# A nanobody against a VapC family toxin

The starting design is a nanobody (VHH) modelled against a type II toxin-antitoxin system VapC family toxin from Acetobacteraceae.

Target: MTTHGFVLDASVAIKMVVAEPGSDAARRLRGLRLLAPDLIWAECGNILWKAVRRGILEAPQAELACATLLRLPFEVVPSAGLLPAALQRAVTLDHPAYDCLYLELAATLGLPLVTADRRLRLLASPGVQVIGLDDLT

Starting design: QVQLQESGGGLVQAGGSLRLSCAASGSISSDGYMTWYRQAPGKQREWVATMFSDGGTVYASSVEGRFTLSRDNAKNTVYLQMNSLKPEDTAVYYCNLGRRYSSYWGQGTQVTVSS

In silico complex, binder last:
Amino acid sequence: MTTHGFVLDASVAIKMVVAEPGSDAARRLRGLRLLAPDLIWAECGNILWKAVRRGILEAPQAELACATLLRLPFEVVPSAGLLPAALQRAVTLDHPAYDCLYLELAATLGLPLVTADRRLRLLASPGVQVIGLDDLT
Amino acid sequence: QVQLQESGGGLVQAGGSLRLSCAASGSISSDGYMTWYRQAPGKQREWVATMFSDGGTVYASSVEGRFTLSRDNAKNTVYLQMNSLKPEDTAVYYCNLGRRYSSYWGQGTQVTVSS
């Protein structure tokens, strides 16, 4: 046993820096060892952009959230190294490869994945344990 | 440096109960989190349950409702109460005291559940 921690996705990372439902649970994660594929930055950027388009955030608020996100001490893993196995998982599960990069990292490390995405939480993926953010008590 | 010692493992019939202990020999700071993992022979390590520094808990779906974490801060010990045990719970159980940049592992305790 040499590895500990949690893999997280963009849905959780955003809740760590933007006040919204689930942010209290997401803040509990800040002291943990947290890992993600480097895709997480592009996904977080897209979530913040959509929040501005929808009027949920003003542009300066999104820029501050982005800066705060980049200061969080995530251990980021290159997605290229995960992609071959993640693609096989995506084809097998008929599920978007974006999510399968997170699932594959969790499987490779033997660590649970924490998500606020209900679709991903309900997806049965062999060899991967998935925790819903609202399962934290 | 903190050293962890698991205890309380053994042989039990299906449907039975065991309580595992993870005792720390050093001071446990309030910034650590306690996790149980298990590994059966020839299988990948499985996450079982985590107690966060604030006392919150989360369980793997395979054990939720049957396993309960608790802690005794005076004894620097975390407990895993395992009820309604099944043969598939057979494994070596490891405790981990995790922090952002470091962690400590016990050497494991064997749990064997006979049918």

Numbering is sequential along each chain, not by an antibody scheme. All structures and binding effects here are computed, not measured.

The binder's CDR1 and CDR2 cover a largely hydrophobic target patch formed by Phe6, Leu32, Ile131 and Leu136. CDR3 lies against the target's His4 and reaches toward Arg30, while framework Trp47 rests on the target's Pro112, Gln129 and Ile131. Each round makes one swap in the current lead, initially the starting design.

## Round 1

Q: Can phenylalanine in place of Tyr33 be regarded as beneficial for engaging the target?

A: No, it is predicted to be highly detrimental. In CDR1, Tyr33 rests against the target's Phe6 and Leu32 and hydrogen-bonds to the backbone of Arg33. The variant has no reliable pose. Only a hydroxyl is removed, which suggests that this hydrogen bond matters.

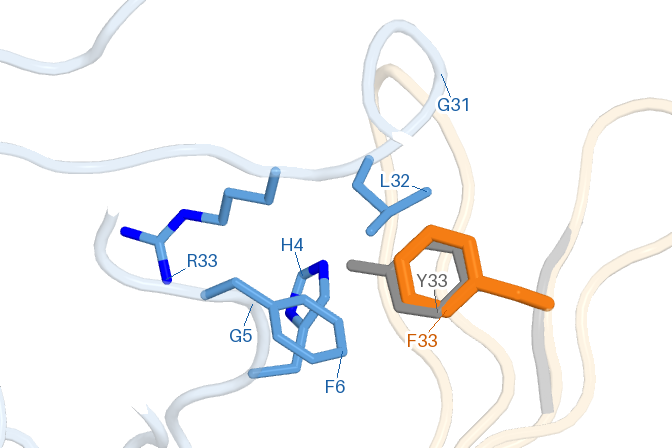
Phenylalanine in place of Tyr33, overlaid on the lead's pose near target Phe6, Leu32 and Arg33, with the old side chain gray, the new one orange and the target blue. Each close-up shows one of several predicted models, with close polar atoms joined by dashes; the text goes by what most predictions agree on, which may be fewer bonds.

## Round 2

Q: Does glutamate in place of Tyr33 make this a weaker binder?

A: Yes, much weaker in the prediction. Glutamate still contacts the target's Leu32 but loses Phe6 and the bond to Arg33. A carboxylate probably suits this greasy patch poorly, and it cannot donate a hydrogen bond.

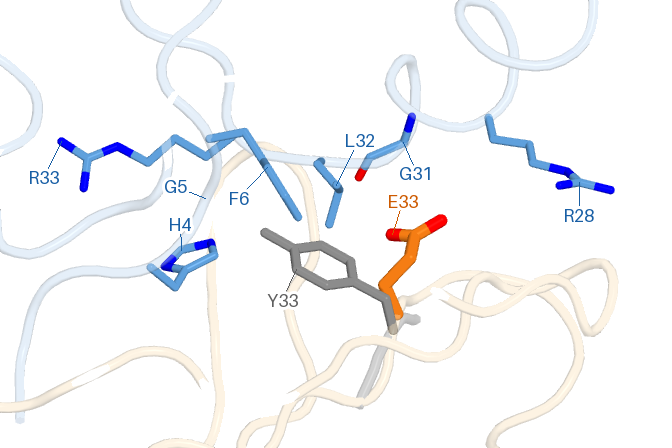
Glutamate in place of Tyr33, near target Phe6, Leu32 and Arg33.

## Round 3

Q: Could aspartate in place of Asn96 weaken the interaction?

A: Yes, it is expected to weaken it greatly. Asn96 in CDR3 sits against the target's His4, which aspartate only grazes. The two side chains are similar in shape, so the added charge may be responsible.

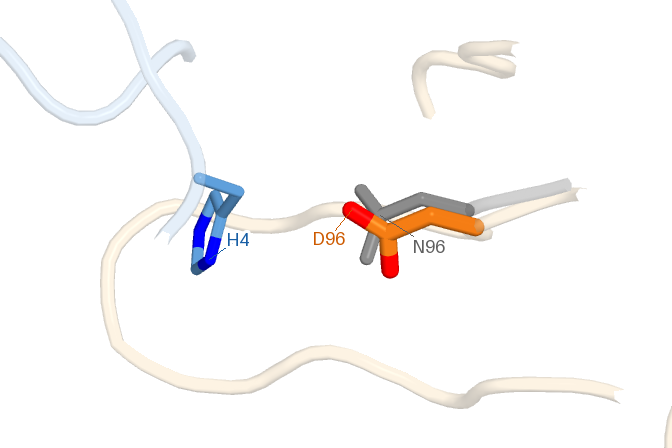
Aspartate in place of Asn96, with target His4.

## Round 4

Q: If the binder carried methionine in place of Tyr33, would binding get stronger?

A: No, predicted binding weakens, though less than with phenylalanine or glutamate. Methionine keeps the target's Phe6 and Leu32 but loses the bond to Arg33. Its flexible, nonpolar chain seems to replace tyrosine only in part.

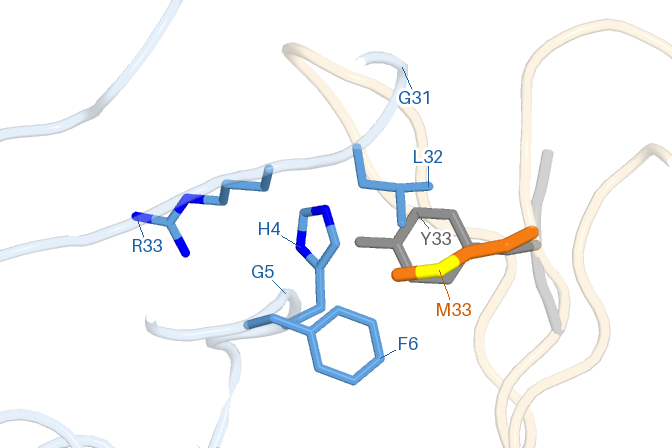
Methionine in place of Tyr33, near target Phe6, Leu32 and Arg33.

## Round 5

Q: Is a variant with tryptophan in place of Val58 likely to gain or lose affinity?

A: It is predicted to lose a great deal. Val58 in CDR2 nestles against the target's Ile131, Asp135 and Leu136. With tryptophan the binder cannot be placed reliably, perhaps because the double ring is too large.

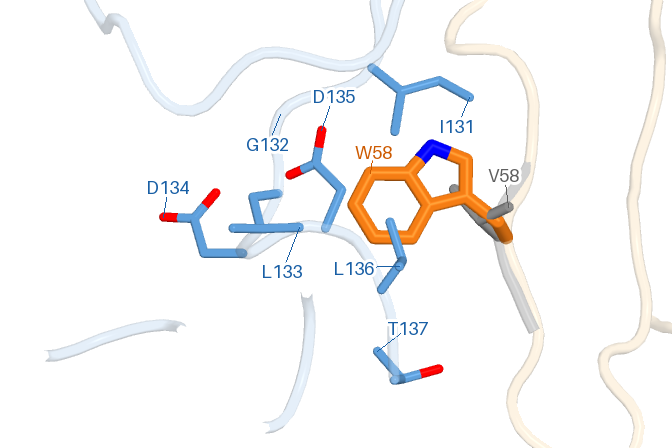
Tryptophan in place of Val58, overlaid on the lead's pose near target Ile131, Asp135 and Leu136.

## Round 6

Q: Can aspartate in place of Arg100 be considered beneficial?

A: No, the computed effect is severely detrimental. Arg100 in CDR3 hydrogen-bonds to the target's backbone at Arg30, pairs main chains with Gly31 and contacts Pro73. No dependable pose remains with aspartate, which probably lacks the reach and donor groups needed.

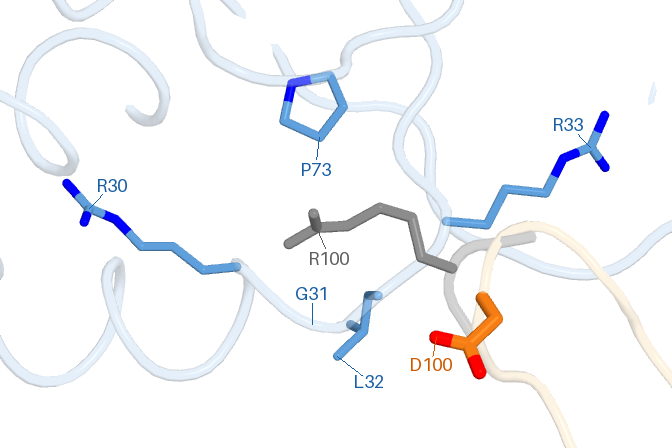
Aspartate in place of Arg100, overlaid on the lead's pose near target Arg30, Gly31 and Pro73.

## Round 7

Q: Does valine in place of Tyr33 make this a weaker binder?

A: Yes, far weaker as modelled, and the binding position becomes uncertain. Valine is hydrophobic, but it is probably too short to span the target's Phe6 and Leu32, and its side chain cannot bond to Arg33.

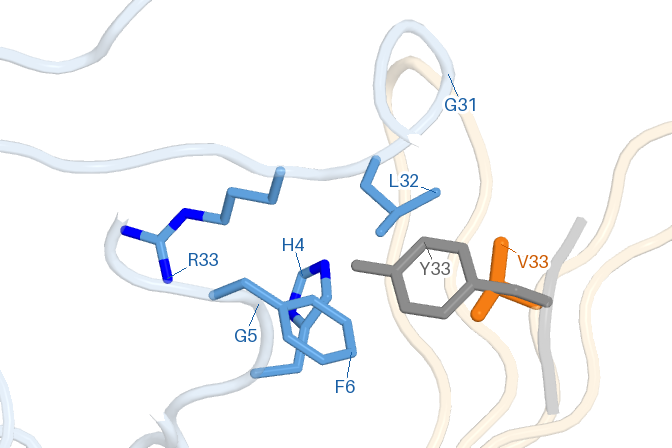
Valine in place of Tyr33, overlaid on the lead's pose near target Phe6, Leu32 and Arg33.

## Round 8

Q: Could tryptophan in place of Arg100 weaken the interaction?

A: Yes, a large loss is predicted, with no trustworthy pose. Tryptophan offers bulk and a donor, but its rigid ring may be unable to reproduce arginine's bond to the backbone of target Arg30.

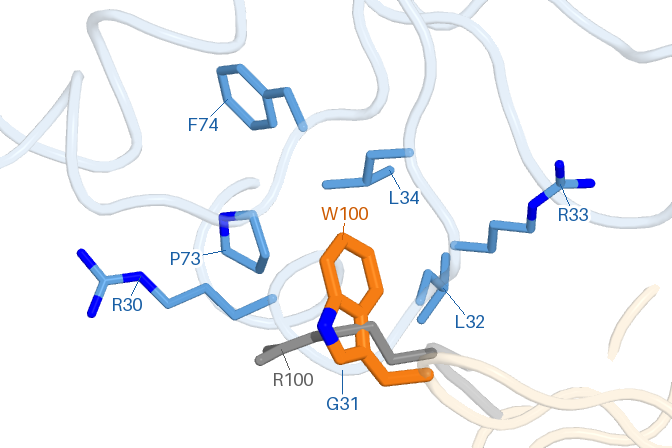
Tryptophan in place of Arg100, overlaid on the lead's pose near target Arg30, Gly31 and Pro73.

## Round 9

Q: With aspartate in place of Thr57, would binding get stronger?

A: No, it is expected to weaken sharply. Thr57 in CDR2 bonds through its backbone to Thr137, the target's last residue. The variant has no settled pose. Backbone bonds alone do not explain this, though repulsion from the target's terminal carboxylate might.

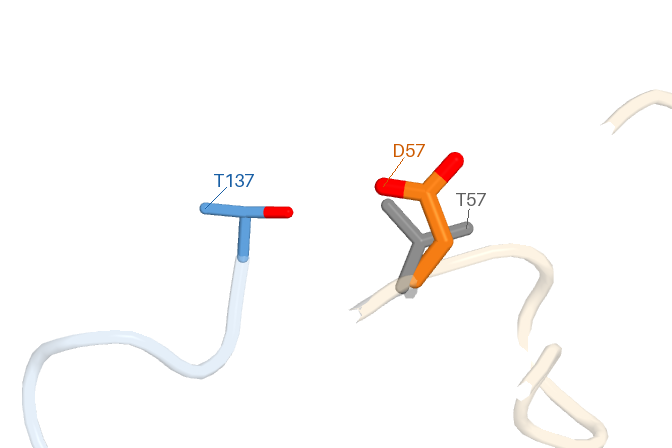
Aspartate in place of Thr57, overlaid on the lead's pose near target Thr137.

## Round 10

Q: Is tyrosine in place of Arg100 likely to raise or lower affinity?

A: Predicted affinity falls steeply, again without a reliable pose. Together with aspartate and tryptophan, this suggests that the target loop around Arg30 and Gly31 prefers a long, flexible, positively charged donor.

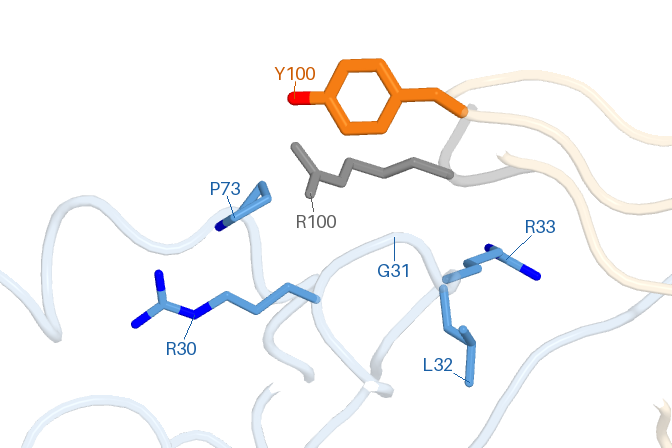
Tyrosine in place of Arg100, overlaid on the lead's pose near target Arg30, Gly31 and Pro73.

## Round 11

Q: Can glutamine in place of Ser102 be regarded as beneficial?

A: No, it is predicted to be very detrimental. Both residues at this CDR3 position only brush the target's His4, so the contacts do not explain the loss.

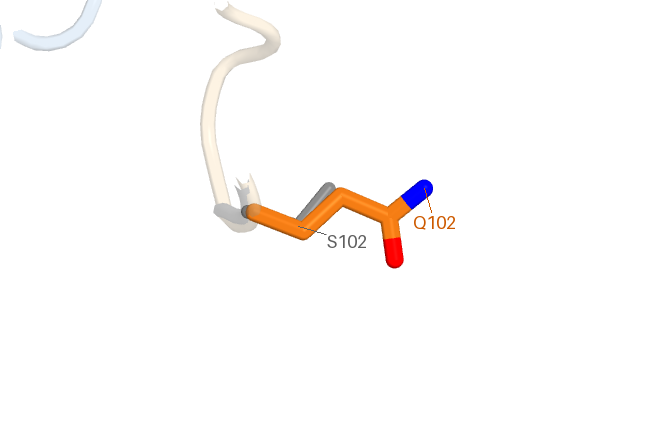
Glutamine in place of Ser102, with no target residue close enough to draw.

## Round 12

Q: Does threonine in place of Tyr33 make this a weaker binder?

A: Yes, much weaker by computation, and the pose is unresolved. Threonine has a hydroxyl, but probably holds it too close to the main chain to reach the backbone of target Arg33.

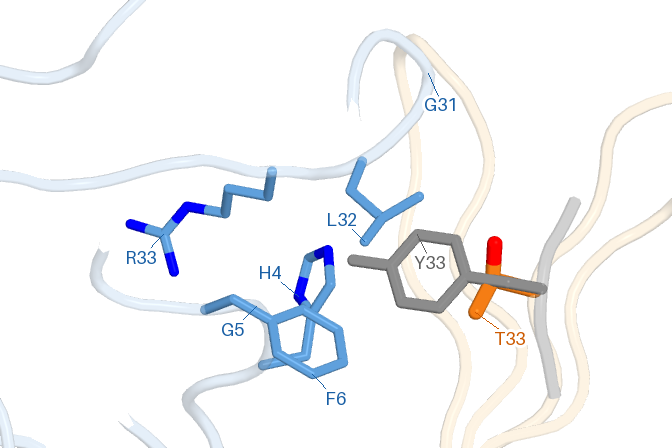
Threonine in place of Tyr33, overlaid on the lead's pose near target Phe6, Leu32 and Arg33.

## Round 13

Q: Could phenylalanine in place of Thr50 weaken the interaction?

A: Yes, severe weakening is predicted. Thr50 in CDR2 sits against the target's Phe6. Although two aromatic rings can pair well, the variant yields no convincing pose, suggesting there is too little room.

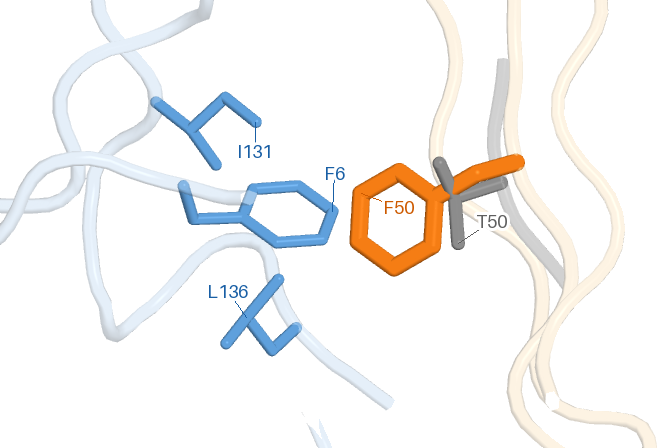
Phenylalanine in place of Thr50, near target Phe6, Ile131 and Leu136.

## Round 14

Q: If the binder carried isoleucine in place of Gly98, would binding get stronger?

A: No, modelled binding drops heavily. Gly98 in CDR3 just skims the target's His4, and with isoleucine the placement becomes unreliable. A branched side chain may crowd His4 or distort the loop.

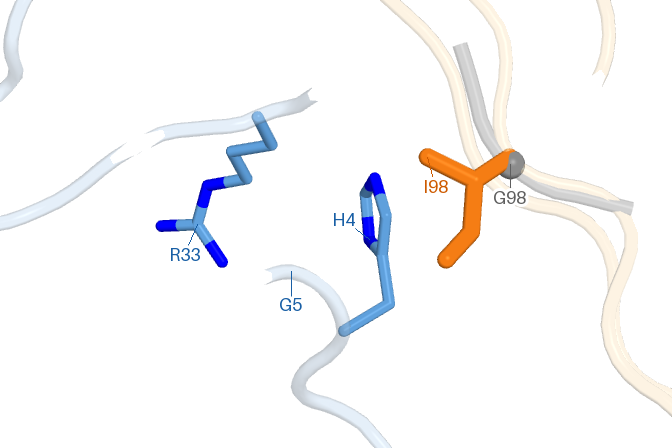
Isoleucine in place of Gly98, overlaid on the lead's pose near target His4, Gly5 and Arg33.

## Round 15

Q: Is a variant with arginine in place of Tyr101 likely to gain or lose affinity?

A: It is predicted to gain, and becomes the current lead. Both residues at this CDR3 position make only slight contact with the target's Pro73. Elsewhere, the backbone of binder Ser102 gains a hydrogen bond to target His4, while Thr57 loses one to target Thr137. The benefit may be indirect, through a shift in the loop.

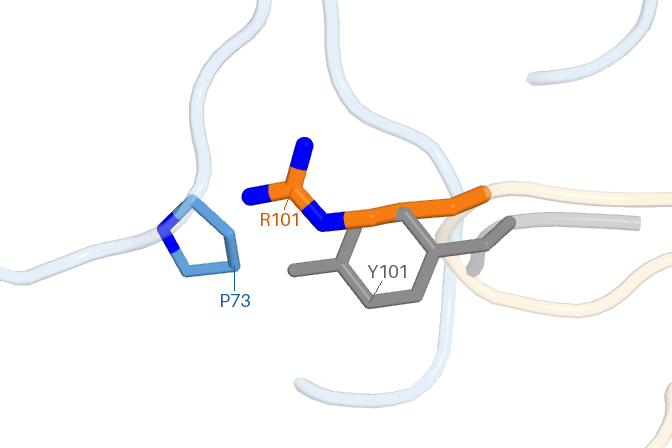
Arginine in place of Tyr101, with target Pro73.

## Round 16

Q: Can phenylalanine in place of Gly56 be considered beneficial?

A: Yes, predicted binding improves over the Arg101 lead, and the swap is kept. Gly56 in CDR2 hardly reaches the target's Arg28, whereas phenylalanine lies against Arg28, Asp135, Leu136 and Thr137, probably filling vacant space. The binder's Asp54 also gains a salt bridge to target Arg27, and Tyr33 picks up His4, while Arg100 loses Pro73.

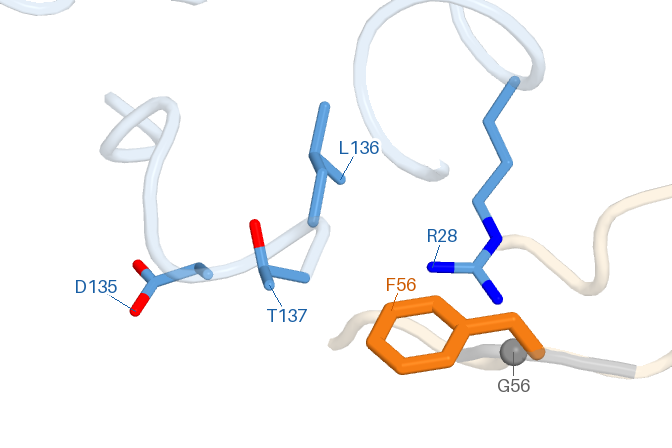
Phenylalanine in place of Gly56, with target Arg28, Asp135, Leu136 and Thr137.

## The final design

The best design carries Arg101 and Phe56. It has a confidently modelled interface and is predicted to bind far better than the starting design.

Final design: QVQLQESGGGLVQAGGSLRLSCAASGSISSDGYMTWYRQAPGKQREWVATMFSDGFTVYASSVEGRFTLSRDNAKNTVYLQMNSLKPEDTAVYYCNLGRRRSSYWGQGTQVTVSS

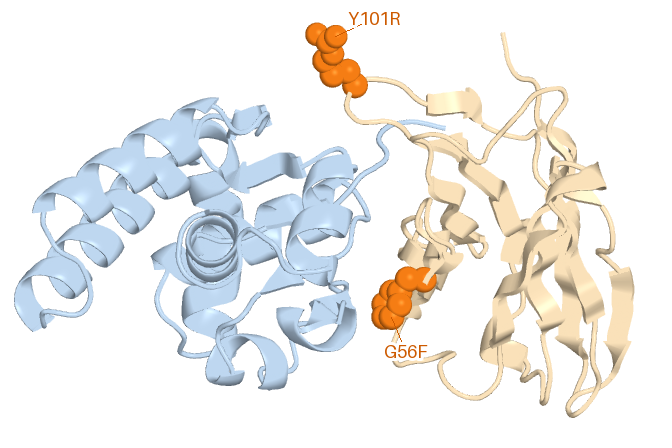
The final complex, with the target pale blue, the binder pale orange and the side chains of Phe56 and Arg101 as orange spheres.

## What this target wants from a binder

The predictions favor tyrosine at binder position 33 and arginine at 100, both hydrogen-bonded to the target's backbone, over every replacement tried. They favor compact Thr50 and Val58 on the hydrophobic patch, and phenylalanine at 56 between the target's Arg28 and its C-terminus. Near target His4 they favor neutral Asn96 and small Gly98 and Ser102, with arginine preferred to tyrosine at 101.

Binder Trp47 and Phe52 supply further aromatic contact, and Asp54 pairs with the target's Arg27 and Arg28, though none of these three was varied.

The predictions argue against large rings at 50, 58 or 100, extra bulk at 98 or 102, and acidic side chains at 33, 57, 96 or 100.